# Editing a minibinder against 4-hydroxybenzoyl-CoA thioesterase

A phenylalanine juts from a helix of bacterial 4-hydroxybenzoyl-CoA thioesterase, offering an oily ring beside the open edge of a strand. This is where our 67-residue minibinder is modelled to sit. All structures and binding outcomes here come from computation, not from measurement.

Target sequence: MLHEFHTQRRIEFADTDLAGIVHFARFFIFMETAEHEFLRSLGASVDMTIDGKKIGWPRLAASCEYLSPAKFENILDIHLTVARKGTKSMTYKFEFKRGESIIARGQVSSACCVIESGNKLKAIPIPDFIAEKIQEAPASEDRR

Starting binder: GDDDRRGATVVFERLPGGNIKVTLLFNVRTADELERADRLAERLAHAAAEEFRRNPAARFTLSIPLH

Predicted starting complex, target first:
């Protein structure tokens, strides 16, 4: 069972403003991509079908705290942890680093949903074959 | 009602210690609404971040109805 995932992202010109600094909004895409990479690493797909219905992971809430600017050509190390495993939802925490420097910290909550007729979203329990591969991360010493 | 709360919310705030936090909240019922809300919230967060950089208000909130 996994409680964490590591990936990297090079900052491209399209991620930055005219001063070469990453737009705050781009970090939400970085977190979404990392979440998708995590699911893929479990053998799951973000575009799955169960009982003839498509499964999705719509984002309910996301936040990001910015500690230092990131710039064009920086390579960010992205550390995803499973902060909470709910019956129908997941909460992930993200830490973005460049070397020893913490660039940003974020959080995303996503619901496991079927997509029904009319593109309606209905929350469902996380399928067992996914849920059995994921566990919550241990509490950090900083929370003691 | 519930339909009046559908959409996306973008919050910018300056935390104690000076760090900036951006929060996105989505209240949507369909995949089409989610896609529209996600794109619009990103665009508004992008534009608001530029204004926040020039004039760092302690907090401001943008709400985006989708009905």
């Amino acid at each position: 069972m996994l409680h964490e995932f590591h990936t990297q992202r090079r900052i491209e010109f399209a991620d930055t403003d005219l001063a070469g600094i990453v737009h705050f909004a781009r970090f939400f895409i970085f977190m979404e991509t990392a979440e998708h990479e995590f699911l893929r690493s479990l053998g799951a797909s973000v575009d799955m079908t169960i009982d003839g219905k498509k499964i999705g992971w719509p984002r309910l809430a996301a936040s990001c705290e910015y500690l230092s600017p990131a710039k064009f050509e920086n390579i960010l190390d992205i550390h995803l942890t499973v902060a909470r495993k709910g019956t129908k939802s997941m909460t992930y925490k993200f830490e973005f680093k460049r070397g020893e420097s913490i660039i940003a910290r974020g959080q995303v909550s996503s619901a496991c949903c079927v997509i029904e007729s009319g593109n309606k979203l209905k929350a469902i329990p996380i399928p067992d074959f996914i849920a059995e591969k994921i566990q919550e991360a241990p509490a950090s010493e900083d929370r003691r | 009602g519930d339909d009046d709360r559908r959409g996306a919310t973008v919050v910018f705030e300056r935390l104690p210690g000076g760090n900036i936090k951006v929060t996105l909240l989505f209240n949507v019922r369909t995949a089409d609404e989610l896609e529209r809300a996600d794109r619009l919230a990103e665009r508004l967060a992008h534009a608001a971040a530029e204004e926040f950089r020039r004039n760092p208000a302690a907090r401001f909130t943008l709400s985006i109805p989708l009905h």

The binder's second strand pairs with the target's edge from Leu60 to Tyr66, near the target's Phe24 and Phe28. A binder loop then passes target Asn119 and Leu121 and leads into a helix that runs back across the site. Each candidate edits the current lead, the best binder so far.

1. What do Val22→Asn and Ala31→Gln do together? Binder Val22 rests against target Phe28 and Tyr66, while Ala31 makes a backbone hydrogen bond to target Asn119. The candidate scores level with the starting design, which stays. Those contacts survive, and the glutamine adds packing against Asn119. Either both edits are mild or their effects cancel.

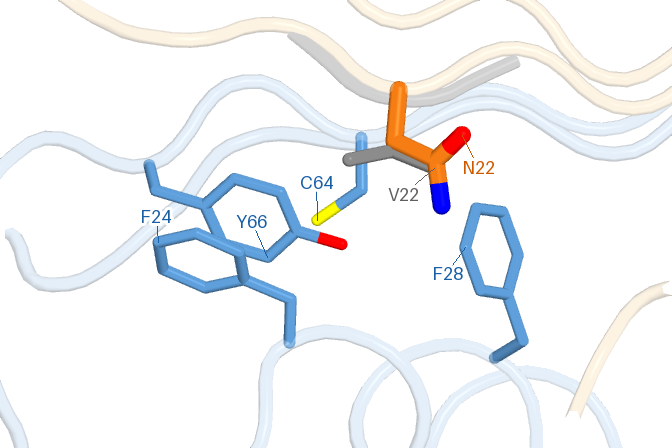
Val22→Asn, with the old side chain in gray, the new one in orange, and target Phe24, Phe28, Cys64 and Tyr66 in blue. Dashes in these pictures mark polar contacts in a single prediction; only those that persist from model to model count as bonds in the text.

2. How about Phe12→Arg, Leu15→Tyr and Asp38→Glu? The phenylalanine grazes target Phe24, the leucine lies against target Glu65, and the aspartate forms a salt bridge with target Arg59. Predicted affinity decreases sharply. The binder cannot be placed reliably, so there are no new contacts to explain the loss.

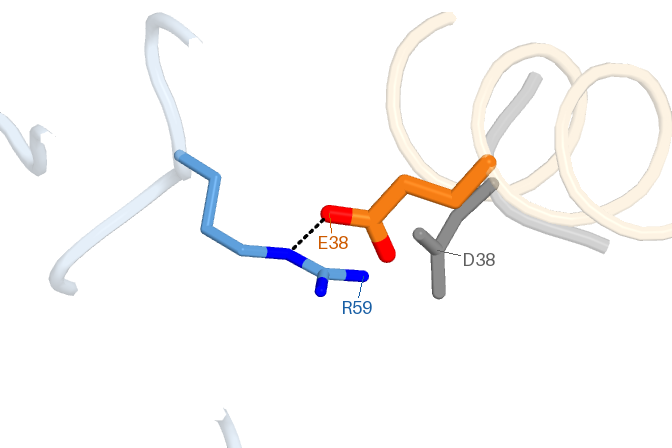
Asp38→Glu beside target Arg59.

3. What if Phe12→Arg comes with Lys21→Thr and Asp38→Tyr? Positions 12 and 38 start as before, and the lysine skims target Ser63 through Glu65. This candidate scores far below the current lead, again without a reliable placement. The shared arginine is a suspect, since a charge replacing a ring could upset the binder's fold, but it is never tested alone.

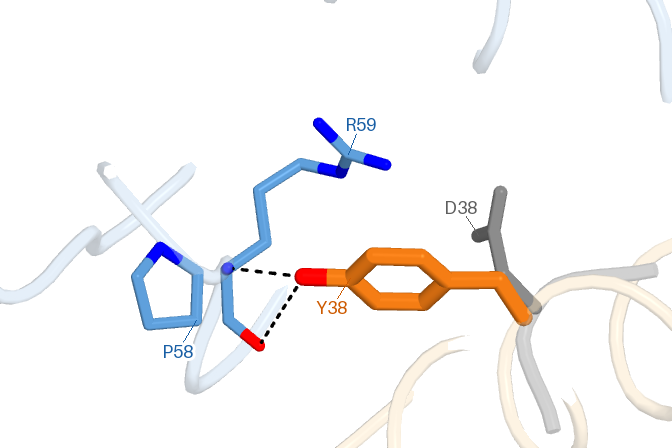
Asp38→Tyr beside target Pro58 and Arg59.

4. What does Ala31→Leu do by itself? The alanine, at the start of the binder's helix, meets target Asn119 through its backbone. Predicted affinity increases, and this becomes the current lead. Leucine keeps the hydrogen bond and lays its side chain against Asn119. That packing probably helps. Glutamine makes it too, but may be too polar or masked by its companion edit.

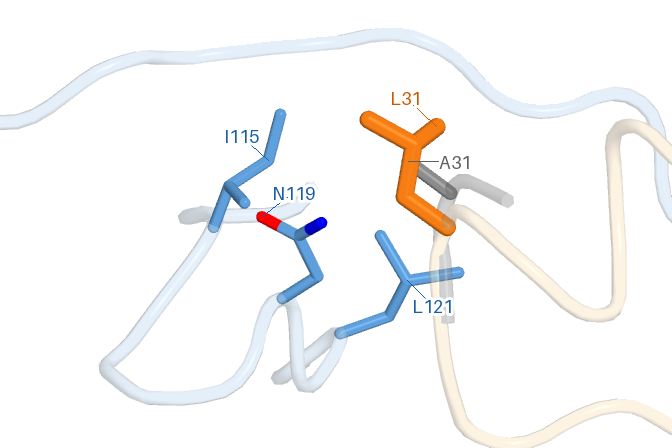
Ala31→Leu with target Ile115, Asn119 and Leu121.

5. Does Arg29→Ala matter? This binder loop residue shares a backbone hydrogen bond with target Leu121. Predicted affinity holds steady, and the edit is not kept. Alanine makes the same bond, which suggests the long side chain contributes little.

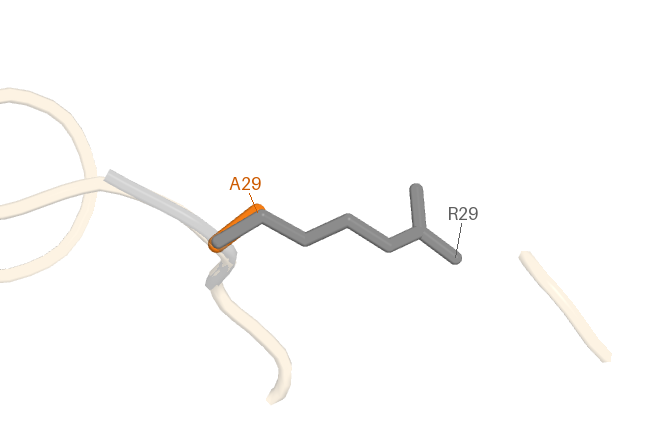
Arg29→Ala, with no target residue near enough to draw.

6. Where do the helix edits Leu34→Asn and Ala45→Asn take us? The leucine sits against target Pro58, and the alanine only brushes target Ala25. The candidate scores about even with the current lead, which stands. The asparagines pack against Pro58 and Ala25 respectively, so neither spot seems to demand a hydrocarbon side chain.

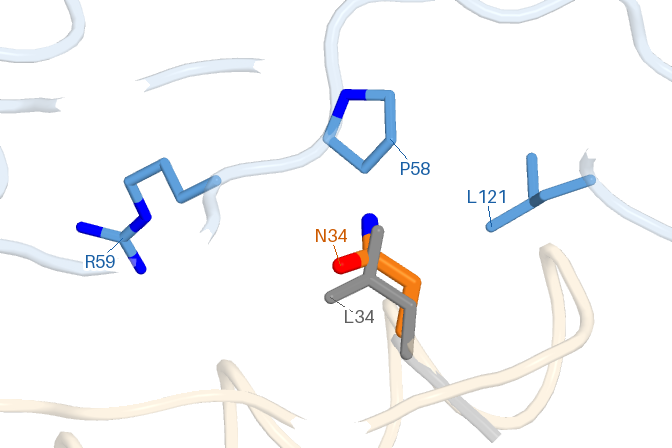
Leu34→Asn with target Pro58, Arg59 and Leu121.

7. What follows from Val22→His, Leu24→Tyr and Phe52→Met? The valine and leucine both reach from the pairing strand to target Phe28, while binder Phe52 has no lasting target contact. The candidate scores far below the current lead. Histidine and tyrosine retain the packing and backbone bonds, so the contacts offer no explanation. Two new rings may crowd an already aromatic patch.

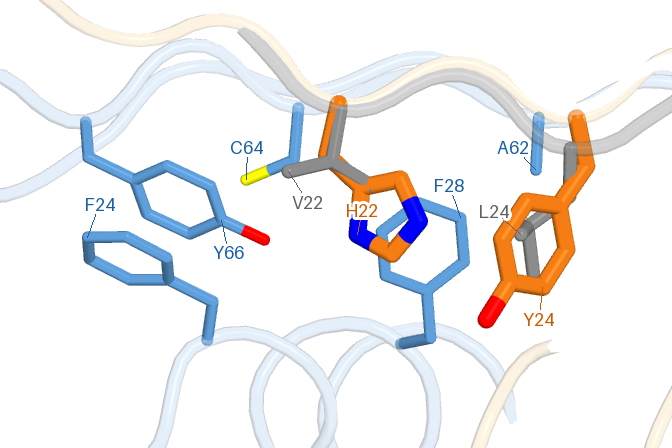
Val22→His and Leu24→Tyr among target Phe24, Phe28, Ala62, Cys64 and Tyr66.

8. How do Arg29→Glu and His46→Thr fare? The arginine's backbone bonds to target Leu121, and the histidine leans from the binder's helix onto target His23. Predicted affinity is essentially unchanged, so neither edit stays. The backbone bond survives the charge reversal, while threonine hardly reaches His23. Both original side chains look dispensable.

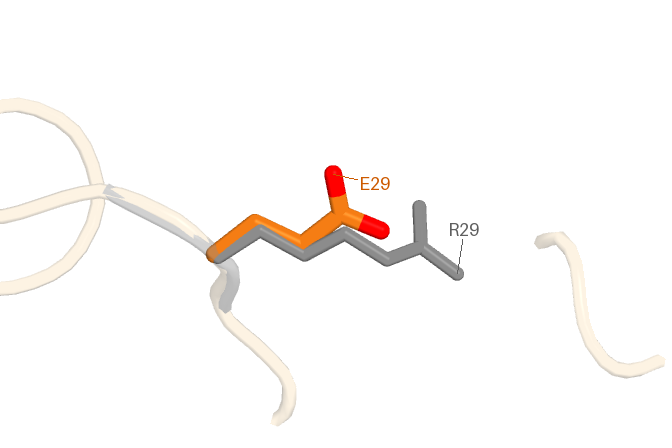
Arg29→Glu, with no target residue within drawing distance.

9. What about Leu24→Asn with Phe52→Leu? The leucine touches target Phe28 and pairs with target Ala62, whereas binder Phe52 has no regular partner on the target. Predicted affinity decreases. Asparagine keeps the same contacts, but a polar amide probably suits Phe28 less well. The edit at position 52 could also contribute by loosening the binder's fold.

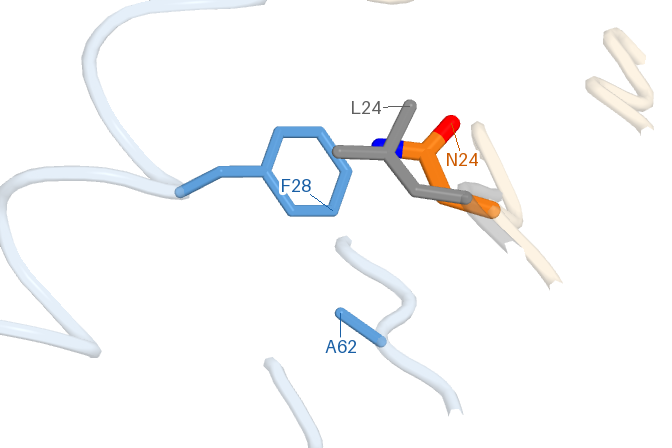
Leu24→Asn with target Phe28 and Ala62.

10. What happens with Thr23→Asn and His46→Asp? The threonine lies beside target Ser63, and the histidine against target His23. The pair scores below the current lead. Both contacts persist and the aspartate bonds to the backbone of target Ala25, while binder Asn19 loses its hydrogen bond to target Glu65. Giving up threonine, a good strand former, may be part of the cost.

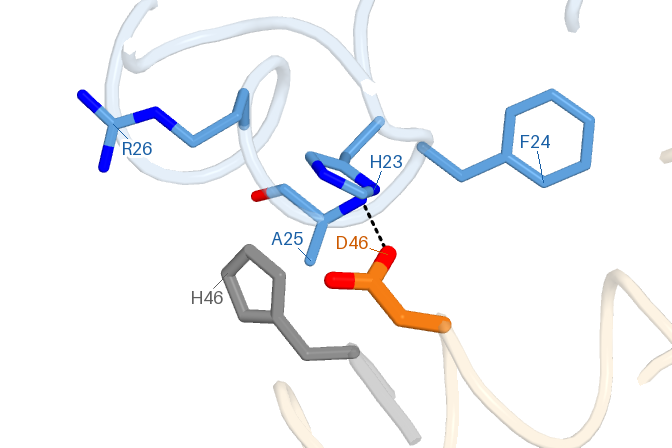
His46→Asp with target His23, Phe24, Ala25 and Arg26.

11. Do Phe26→Leu and Arg53→Lys shift anything? The phenylalanine packs and pairs with target Leu60, and the arginine forms a salt bridge with target Asp17. Predicted affinity decreases. All these contacts remain, leaving the cause unclear, though leucine may fill less space than the ring.

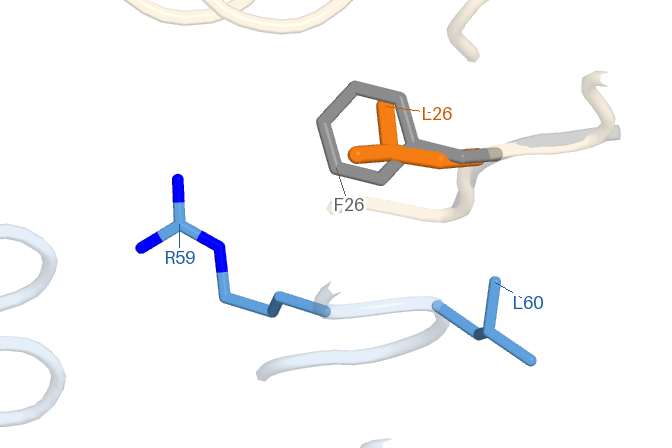
Phe26→Leu beside target Arg59 and Leu60.

12. What comes of Asn19→Gly and Ala45→Gly? The asparagine, early in the pairing strand, hydrogen bonds to target Glu65 and touches target Tyr66 and Leu67. The alanine grazes target Ala25. This candidate scores above the current lead and replaces it. The glycines merely brush target Tyr66 and Phe24, so contacts do not explain the gain. Perhaps glycine lets the backbone settle more comfortably.

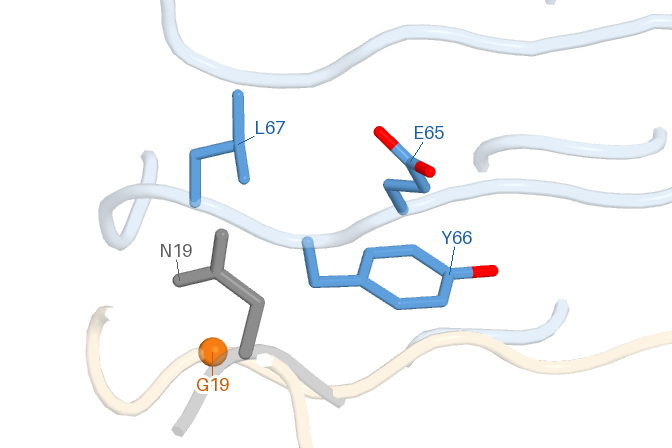
Asn19→Gly with target Glu65, Tyr66 and Leu67.

13. How does the binder take Val22→Ile, Asp38→Glu and Ala49→Leu? The valine nestles among target Phe24, Phe28 and Tyr66, the aspartate pairs with target Arg59, and the alanine meets Phe24 from the helix. Predicted affinity increases, and all three edits carry forward. The partners stay the same, so larger side chains of similar chemistry may fit them more snugly. No single edit can claim the credit.

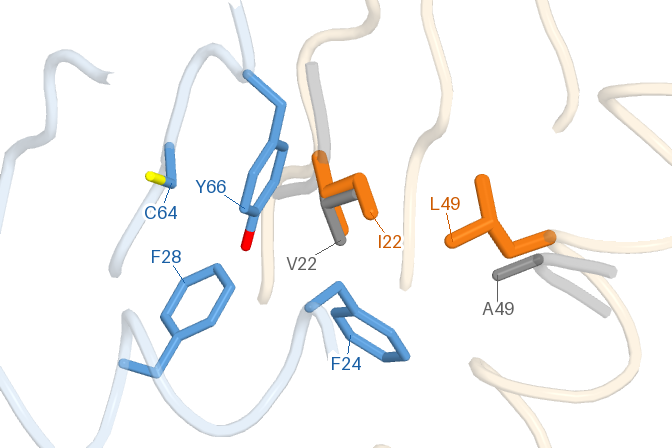
Val22→Ile and Ala49→Leu among target Phe24, Phe28, Cys64 and Tyr66.

14. Does Asp3→Ala make a difference? The aspartate sits near the binder's N-terminus without a persistent target contact. The candidate scores on a par with the current lead and is set aside. Alanine finds no partner either, which likely explains the tie.

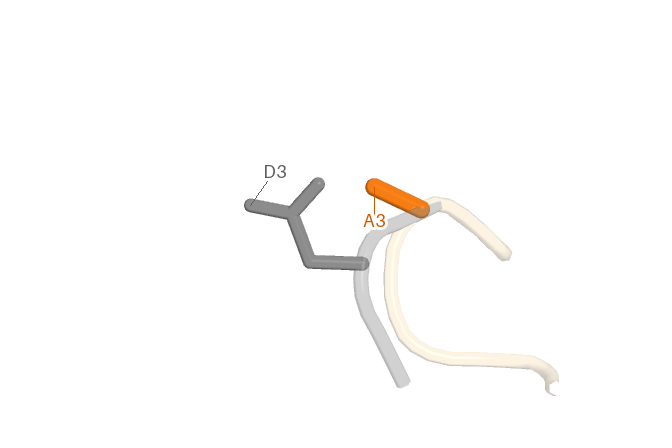
Asp3→Ala, with no target residue close enough to show.

15. What is the effect of Leu15→Tyr and Leu25→Trp? These strand leucines rest on target Glu65 and Ala61 respectively. Predicted affinity decreases steeply. Tyrosine adds a hydrogen bond to Glu65, but tryptophan makes only glancing contact with target Leu60 and Ala61, and binder Glu42 leaves target Ala25. The bulky indole may fit poorly, though the tyrosine cannot be cleared.

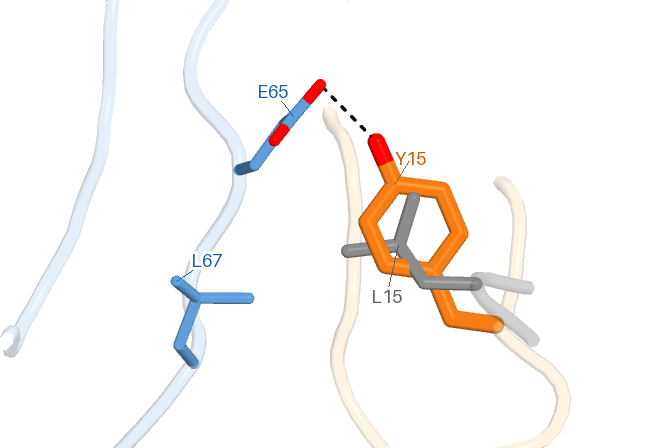
Leu15→Tyr beside target Glu65 and Leu67.

16. And Leu25→Phe with Leu49→Ile? The first leucine touches target Ala61, the second target Phe24. The result scores below the current lead. Both replacements keep their partners, so shape may be the issue, whether a ring on the strand or a beta-branched side chain in the helix.

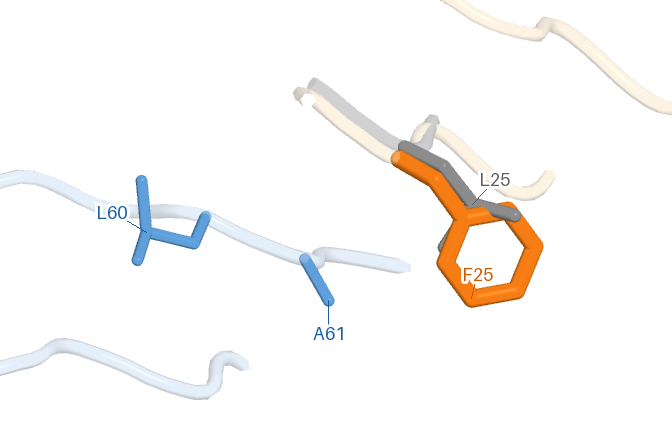
Leu25→Phe with target Leu60 and Ala61.

17. What do Ile22→Val, Glu42→Ala and Leu44→Tyr bring? The isoleucine sits in the target's aromatic patch, the glutamate touches target Ala25, and the leucine has no consistent target contact. Predicted affinity stays about the same, and the current lead remains. Valine reaches the same rings, alanine just skims the target, and tyrosine gains no partner. This hints that isoleucine is not the main source of candidate 13's gain.

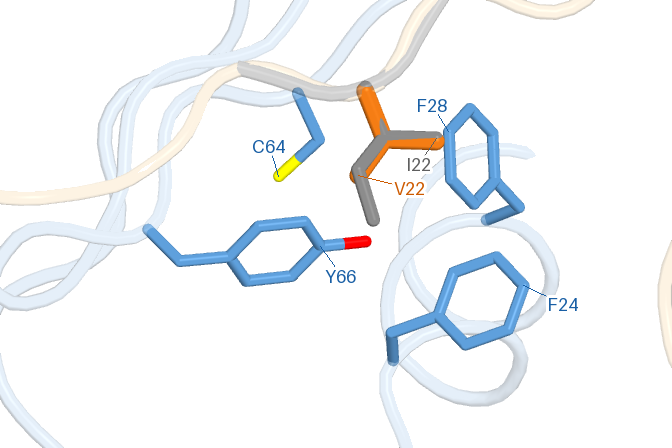
Ile22→Val among target Phe24, Phe28, Cys64 and Tyr66.

18. How do Ile20→Arg, Phe26→Tyr and Val28→Leu play out? The isoleucine and phenylalanine pair with target Tyr66 and Leu60, and the loop valine grazes target Leu60 and Leu121. The candidate scores below the current lead. Arginine gains contact with target Phe24 and tyrosine with target Arg59, but binder Leu25 loses target Ala61 and binder Thr30 loses target Asn119 and Lys120. The larger residues may displace the strand and loop.

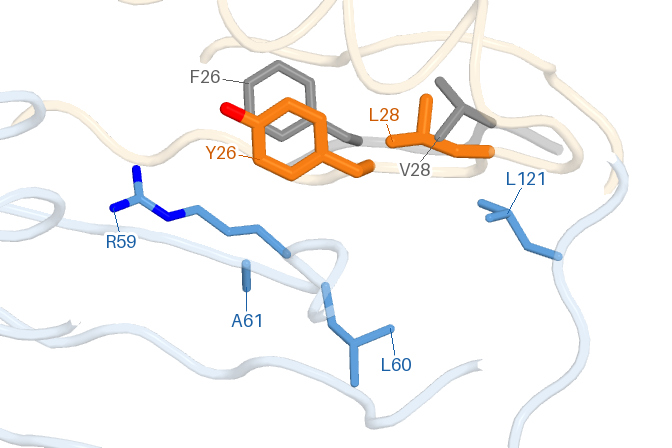
Phe26→Tyr and Val28→Leu with target Arg59, Leu60, Ala61 and Leu121.

The best design is candidate 13, which carries Asn19→Gly, Val22→Ile, Ala31→Leu, Asp38→Glu, Ala45→Gly and Ala49→Leu. Its predicted affinity is far above the starting design's, and its interface is modelled with confidence.

Final binder: GDDDRRGATVVFERLPGGGIKITLLFNVRTLDELERAERLAERLGHAALEEFRRNPAARFTLSIPLH

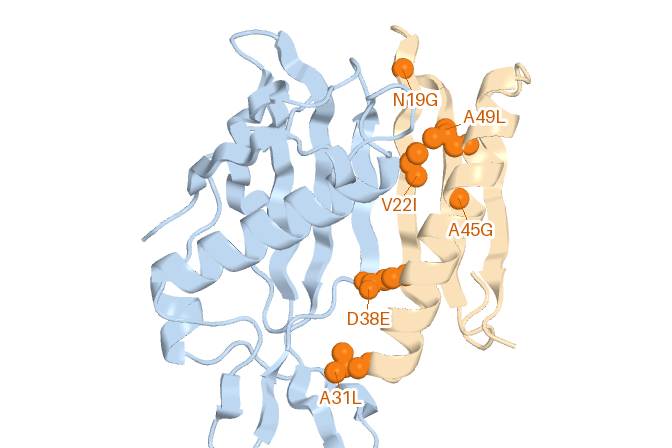
The final complex, with the target in pale blue, the binder in pale orange, and side chains that differ from the start as orange spheres.

Against this target, the predictions favor a strand whose positions 20, 22, 24 and 26 pair with the backbone of target Tyr66, Cys64, Ala62 and Leu60. They favor aliphatic side chains over the target's aromatic patch: isoleucine or valine at binder position 22, leucine at 24 against target Phe28, and leucine at 49 against target Phe24. Leucine at binder position 31, against target Asn119, is the only gain traced to a single edit. The best design also places an acid at 38 opposite target Arg59 and glycines at 19 and 45, while position 29 works through its backbone and accepts varied side chains.

The warnings are less certain, since each comes from combined edits. On the binder, the predictions favor keeping Phe12, Leu15, Thr23, Phe26 and Phe52, and avoiding a polar residue at 24 or aromatic rings at 22, 24 and 25.